# Edits to a minibinder against a Phyllosticta ergosterol biosynthesis protein-like protein

The target is an ergosterol biosynthesis protein-like protein from Phyllosticta.

Target sequence: MSSLLSYLPQAEGLLPKWLFQIGITAVGNLVQAYKTLQFTAQVYMSPDERVKPPPGASHPSLTSPLHSRTFGTWTLLQGLVRLYASYHVHEAGWYQLALITNVVAMWHFGSEWLLFGSVKWNKGLAAPVTVSVLTTAWMLLQYSEYVKA

Starting minibinder sequence: GGAGKILIAIAASALASMIEDDEDLLRIVRDALDDDDDDDDDESDQRALFLLLILLQLTYNFDALEAAVDDDDDDTKKRIRKKRKKAVRALLR

Predicted complex (target, then binder):
Amino acid sequence: MSSLLSYLPQAEGLLPKWLFQIGITAVGNLVQAYKTLQFTAQVYMSPDERVKPPPGASHPSLTSPLHSRTFGTWTLLQGLVRLYASYHVHEAGWYQLALITNVVAMWHFGSEWLLFGSVKWNKGLAAPVTVSVLTTAWMLLQYSEYVKA
Amino acid sequence: GGAGKILIAIAASALASMIEDDEDLLRIVRDALDDDDDDDDDESDQRALFLLLILLQLTYNFDALEAAVDDDDDDTKKRIRKKRKKAVRALLR
Repeated sequence: MSSLLSYLPQAEGLLPKWLFQIGITAVGNLVQAYKTLQFTAQVYMSPDERVKPPPGASHPSLTSPLHSRTFGTWTLLQGLVRLYASYHVHEAGWYQLALITNVVAMWHFGSEWLLFGSVKWNKGLAAPVTVSVLTTAWMLLQYSEYVKA
Repeated sequence: GGAGKILIAIAASALASMIEDDEDLLRIVRDALDDDDDDDDDESDQRALFLLLILLQLTYNFDALEAAVDDDDDDTKKRIRKKRKKAVRALLR
């Protein structure tokens, strides 16, 4: 138990530990996105009820197997950035790159919901939008605590 | 400060929306949040925000697991919901 705790980021505060957690979670999200459409379809629920649910989903979604795998691959990439940044929060480049990944996620989900109208608001979308917005805000508020001039 | 409380409120609202169907879980989370409101400093705010974000992610993952189970398999769905409650209680300790 104590040896597992030594793998956590050792920098002070909870933000590095949160970045580590969402980085690790991204690996699970990749596996889920490759194994089933259900995970990805919950995020990308179509507002058009005439759209047939994809295989393994109970709700309308424009998600295809290729889209799900692409989403998983993107999730892994941004998760790895956040994971490595969790060990380098004092380095401006790593901090900013992790911050950018959260801004990109916020833009993607926000634009698909509000600009393109391709996705309706739902519980599956609420989680990634809330996480990306709050992590962005948290990192902006804590920037000067980690990145010293 | 004020910004930290706003973030906590947003996180709590999102979590409540995701677990609104589970009255027992809602009560557990609300009781934990009320206890956490004793301190008004930046470290307490970060602790609350961290906890709420982890709970949000945990709930999302369990909802995805439950959604992948066949609609007719009530026993598996009950086991998943039981594991979710157990995980939430462990996290709040």

Nothing here has been tested in the laboratory, and all structures and effects on binding are computed predictions.

## A64G

The first mutant removes the methyl group of binder A64, a helix 3 residue that only grazes target F39 and Q42. By the model's reckoning, the A64G variant is a stronger binder than the starting design. G64 stays lightly in touch with both residues and also approaches target Q32, while binder A68 gains a contact with target T36. Losing the methyl may let this stretch of helix settle closer to the target. A64G is carried forward.

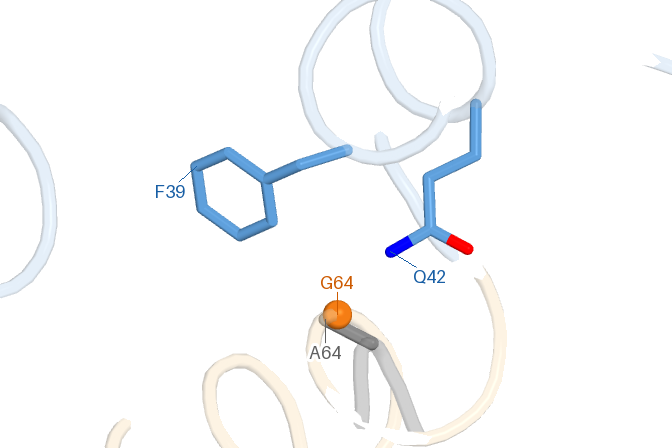
A64G beside target F39 and Q42, with the old side chain gray, the new one orange and target residues blue, as in all the close-ups. In every panel, a dashed line is a polar contact in that particular model; the text counts only contacts that most of the models share.

## L49E and A68Q

This mutant makes two helix 3 positions polar: binder L49, which lies against target W138, and A68, which meets target T36. The predicted effect on target engagement is a large reduction relative to the best design so far. The model cannot place the binder reliably, so no new contacts can be described. A carboxylate is a poor substitute for leucine against a tryptophan ring, which makes L49E a plausible cause, but the edits are not separated. Both are dropped.

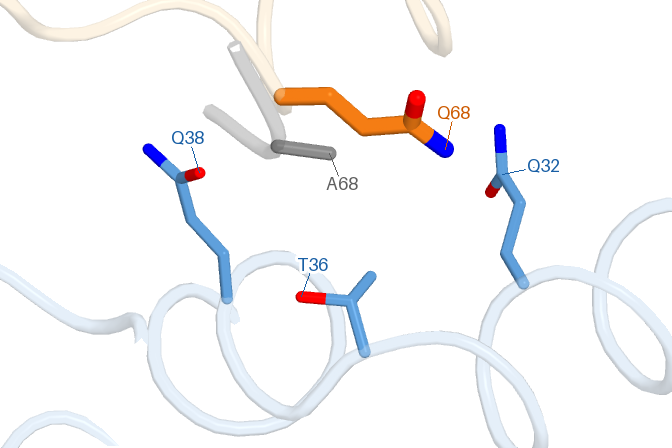
The A68Q edit with target Q32, T36 and Q38.

## L53V

Binder L53, in helix 3, sits among target W18, V131, L134 and W138, and this mutant shortens it to valine. What L53V does to predicted binding is weaken it greatly. No dependable bound arrangement emerges. Valine is still hydrophobic, but it has less reach and branches next to the backbone, so it probably fits this nonpolar pocket poorly. L53 stays.

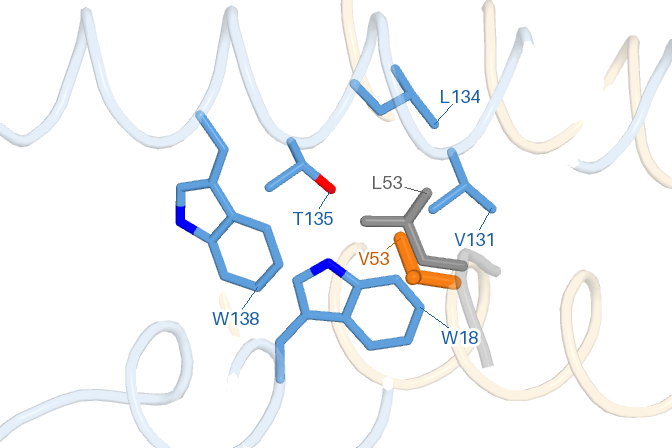
L53V among target W18, V131, L134, T135 and W138.

## Q46E

Binder Q46, in helix 3, makes only glancing contact with target L14, W138 and Q142. By the model's reckoning, the Q46E variant binds about as well as the best design so far. E46 rests against target G13, L14 and W138 and hydrogen-bonds to the L14 backbone and to Q142. The cost of stripping water from a charged group may offset these additions. The edit is not kept.

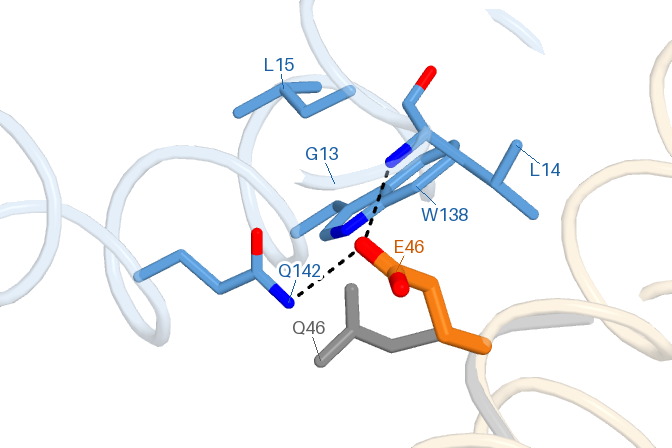
Q46E with target G13, L14, L15, W138 and Q142.

## A14Q

This mutant lengthens binder A14, which faces target T130 from helix 1. Computed target engagement with A14Q is comparable to that of the best design so far. Q14 touches the same threonine and finds no new partner, suggesting that a flexible side chain fits here but has little to gain. A14 stays.

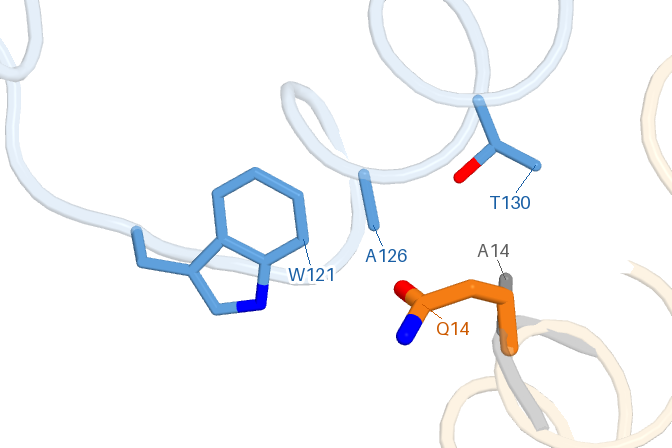
A14Q near target W121, A126 and T130.

## Y60F and A68F

Two helix 3 residues become phenylalanine: binder Y60, which contacts target F39, V43, A127 and P128, and A68, which contacts target T36. What the pair does to modelled binding is weaken it. F60 keeps F39, V43 and A127 and trades P128 for G124, while F68 reaches Q32 as well as T36. A large nonpolar ring may suit the polar surroundings of position 68 poorly, although the change at position 60 could also contribute. Neither edit is kept.

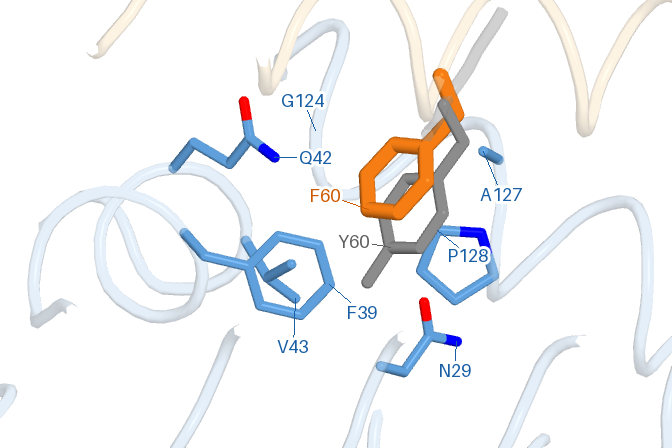
Y60F with target N29, F39, Q42, V43, G124, A127 and P128.

## L53F and L56M

This mutant enlarges binder L53 in its pocket of target W18, V131, L134 and W138. It also replaces L56, which touches target T130 from the next turn of helix 3. By the model's reckoning, the variant is a far weaker binder than the best design so far. Its position on the target is uncertain. A rigid phenyl ring may crowd a pocket that leucine fits, though a contribution from M56 cannot be excluded. Both edits are discarded.

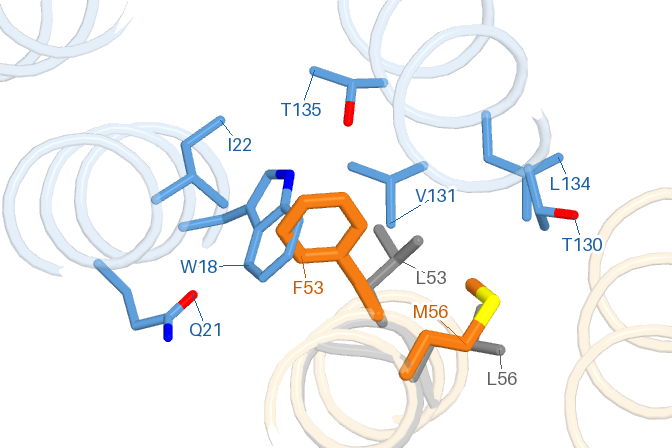
L53F and L56M, overlaid on the earlier design's pose, with target W18, Q21, I22, T130, V131, L134 and T135.

## L53K and D63A

Here the pocket residue, binder L53, becomes lysine, and binder D63, which brushes target Q42 from helix 3, becomes alanine. Predicted target engagement is sharply reduced relative to the best design so far. The model again finds no convincing placement. Burying a charge among nonpolar side chains is the likelier problem, although D63A is not tested alone. Together, the valine, phenylalanine and lysine mutants suggest that the pocket selects for both shape and hydrophobicity. Neither edit is retained.

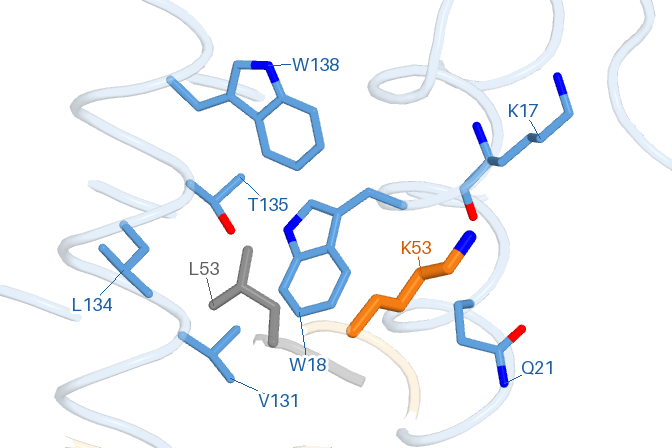
L53K with target K17, W18, Q21, V131, L134, T135 and W138.

## N61L

Binder N61, in helix 3, lies in loose contact with target T25 and N29. What N61L is expected to do to binding is weaken it. L61 sits against T25, its backbone hydrogen-bonds to target Q32, and binder Q57 gains contacts with target W18 and I22. These additions do not explain the decline, though leucine may be a poorer match than an amide for this polar patch. N61 stays.

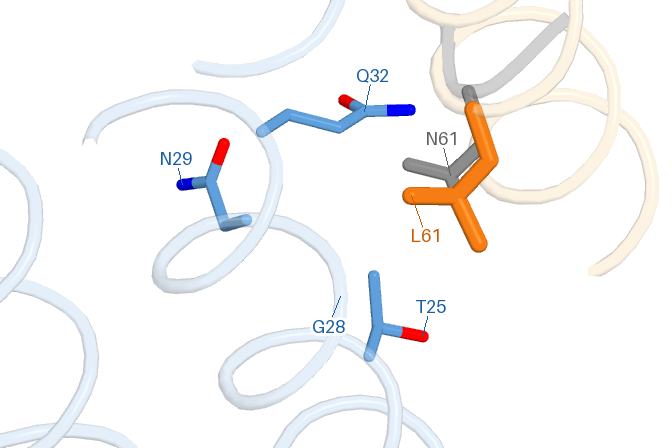
N61L with target T25, G28, N29 and Q32.

## S17Y and L56V

This mutant enlarges binder S17, a helix 1 residue with no persistent target contact, and shortens binder L56, which touches target T130. By the model's reckoning, the variant is a far stronger binder than the best design so far.

Y17 spreads across target W121, N122, K123 and A126, and V56 meets A127 in place of T130. Binder E20 gains a contact and a salt bridge with target K123, while binder L53 loses touch with target V131. The tyrosine ring plausibly helps by covering a loop and adjoining helix beyond the reach of serine, but its share cannot be separated from that of V56. Both edits are carried forward.

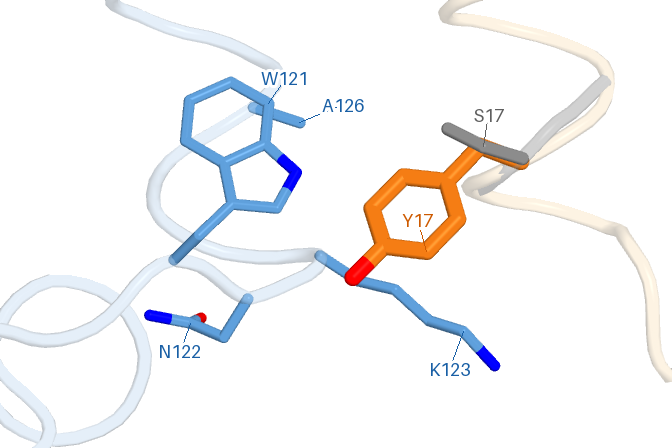
S17Y with target W121, N122, K123 and A126.

## D21S and A67N

Binder D21, in the loop after helix 1, forms a salt bridge with target K123, and binder A67, in helix 3, skims target Q38 and Q42. With D21S and A67N, modelled target engagement falls far below that of the best design so far. S21 loses the salt bridge and retains only a faint contact with K123. N67 hydrogen-bonds to Q42, and contacts appear between binder Q46 and target W138 and between binder Y60 and target Q42. The lost charge pair is the most evident explanation, though the mutant does not isolate it. Both edits are dropped.

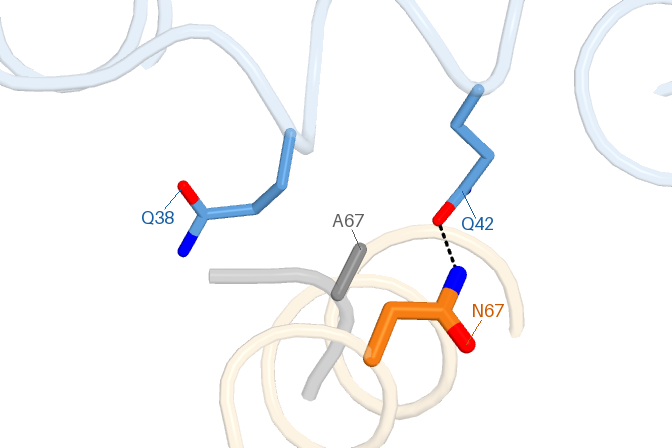
A67N with target Q38 and Q42.

## Q46E

Q46E now enters the design carrying Y17 and V56, where binder Q46 still only grazes target L14, W138 and Q142. What the edit does to predicted binding is leave it essentially as is. E46 again contacts target G13, L14 and W138 and hydrogen-bonds to the L14 backbone and Q142. These interactions seem to bring no net benefit in either background, and Q46 stays.

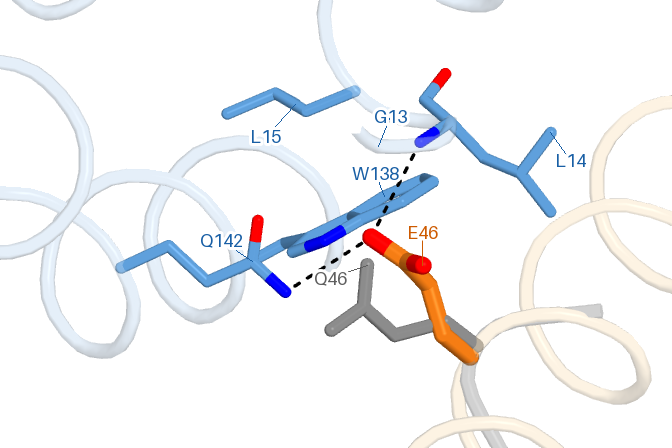
Q46E near target G13, L14, L15, W138 and Q142.

## I54Q

This mutant puts a polar side chain at binder I54, which leans on target W18 from helix 3. By the model's reckoning, the I54Q variant is a stronger binder than the best design so far. Q54 keeps the W18 contact and also reaches target Q21, with which it forms a hydrogen bond. Binder L53 regains target V131. Glutamine probably suits the rim of the pocket because its methylene groups can lie against the tryptophan while its amide finds a polar partner. I54Q is carried forward.

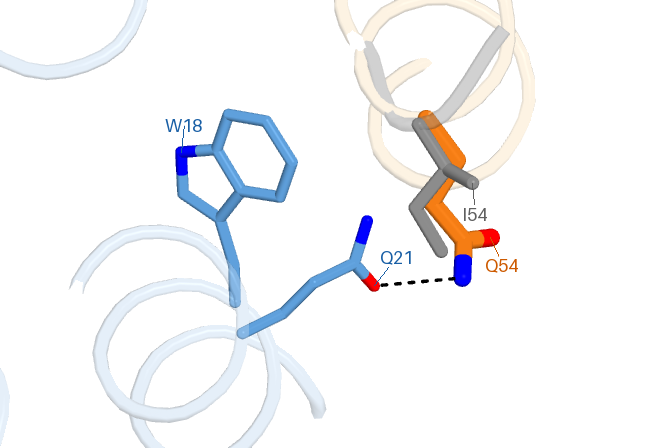
I54Q with target W18 and Q21.

## Y60H

Binder Y60, in contact with target F39, V43, A127 and P128, becomes the smaller histidine. Computed target engagement is about the same as for the best design so far. H60 touches G124 and A127 and gives up F39, V43 and P128. Neither the full reach of tyrosine nor its hydroxyl appears essential. This shifts suspicion toward A68F in the earlier Y60F mutant, without settling the matter. Y60 stays.

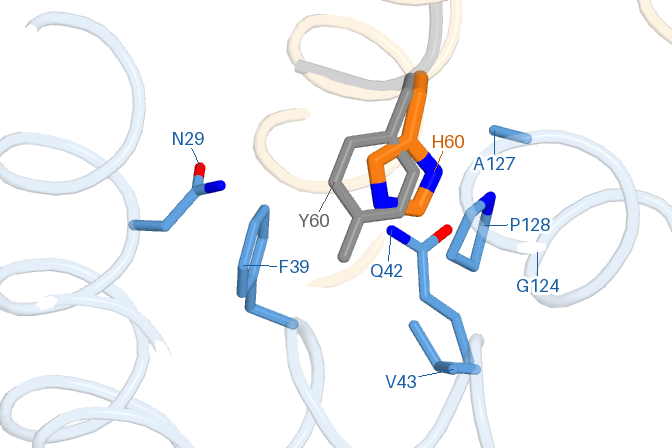
Y60H with target N29, F39, Q42, V43, G124, A127 and P128.

## Q46E and A68Q

This mutant combines edits at binder Q46, loosely beside target L14, W138 and Q142, and binder A68, against target T36. What the pair does to expected binding is leave it about unchanged. E46 contacts L14 and W138 and repeats its hydrogen bonds to the L14 backbone and Q142, while Q68 keeps T36. The apparent tolerance of Q68 points to L49E as the source of the earlier large loss, although the backgrounds differ. Neither edit is adopted.

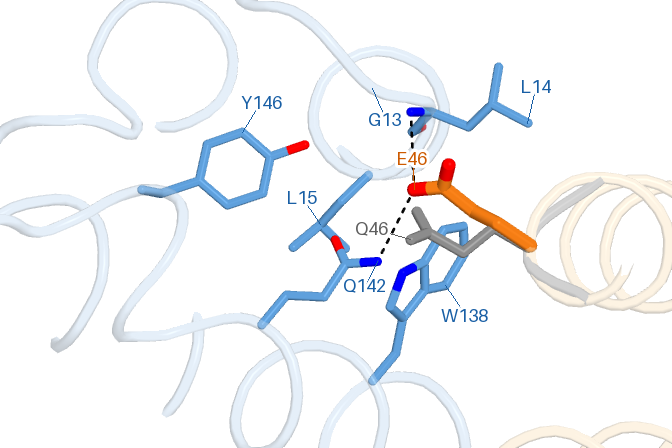
Q46E with target G13, L14, L15, W138, Q142 and Y146.

## V56W

Binder V56, which meets target A127, becomes tryptophan. By the model's reckoning, the V56W variant is a far weaker binder than the best design so far. W56 touches A127 and V131, but contacts around helix 1 rearrange. Binder L7 moves from target L134 to W138 and L141. Binder M18 loses target A127 and gains a backbone hydrogen bond to target K123, and binder E20 loses its salt bridge with that lysine. The bulky indole probably acts as a wedge that displaces helix 1. V56 stays.

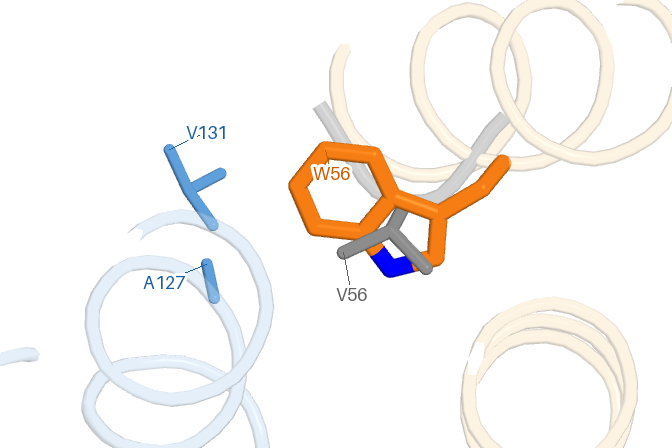
V56W with target A127 and V131.

## A14Y and A68H

Aromatic rings replace binder A14, beside target T130, and binder A68, beside target T36. Predicted target engagement is greatly reduced relative to the best design so far. Each ring keeps the partner of its alanine and adds no other. Elsewhere, binder L53 loses target V131, and binder Q54 loses its close packing with target W18 and Q21. Since glutamine appears tolerated at both sites, rigid bulk at one or both may be prying the surfaces apart. Both edits are discarded.

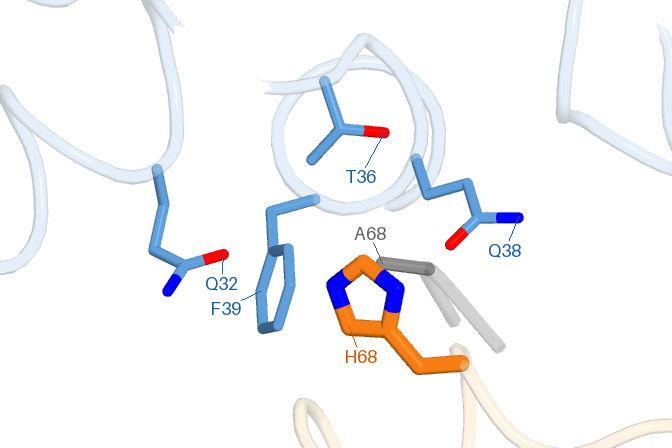
A68H with target Q32, T36, Q38 and F39.

## L7M

Binder L7, in helix 1, lies against target L134 and A137. What L7M does to modelled binding is leave it much as it is. M7 keeps both partners and extends to target L141, which binder A3 no longer touches. One hydrophobic contact seems simply to replace another, and L7 stays.

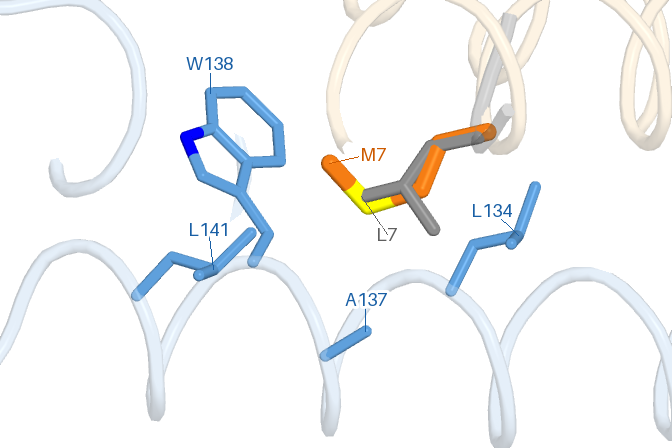
L7M with target L134, A137, W138 and L141.

## The final design and what the target favors

The best design overall carries S17Y, I54Q, L56V and A64G. It is predicted to bind far more strongly than the starting design, and the model is confident in its interface.

Final minibinder sequence: GGAGKILIAIAASALAYMIEDDEDLLRIVRDALDDDDDDDDDESDQRALFLLLQLVQLTYNFDGLEAAVDDDDDDTKKRIRKKRKKAVRALLR

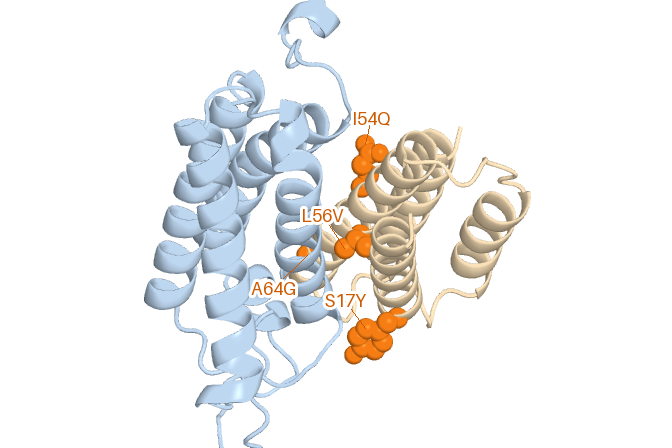
The whole final complex, with the target pale blue, the binder pale orange and side chains that differ from the start as orange spheres.

The predictions favor a hydrophobic core on binder helix 3, with leucine at position 53 among target W18, V131, L134 and W138. Every mutant that replaces it fares far worse. Binder L49 against target W138 also appears best left nonpolar. Binder F50 contacts target L14, K17, W18 and W138, but is never varied. On helix 1, either leucine or methionine at position 7 serves against target L134 and A137.

Around this core, the model favors glutamine at binder position 54 to pair with target Q21, and glycine at 64 near target F39 and Q42. It also favors tyrosine at 17 across target W121, N122, K123 and A126, together with a compact valine at 56. Acidic residues at binder positions 20 and 21 complement target K123. Position 60 accepts tyrosine or histidine, and position 46 glutamine or glutamate.

The predictions argue against tryptophan at binder position 56 and leucine at 61. Less certainly, because the edits come in pairs, they disfavor charge at 49 or 53, rings at 14 or 68, and loss of the acid at 21. Added contacts alone are a poor guide, since several mutants gain them with no improvement in predicted binding.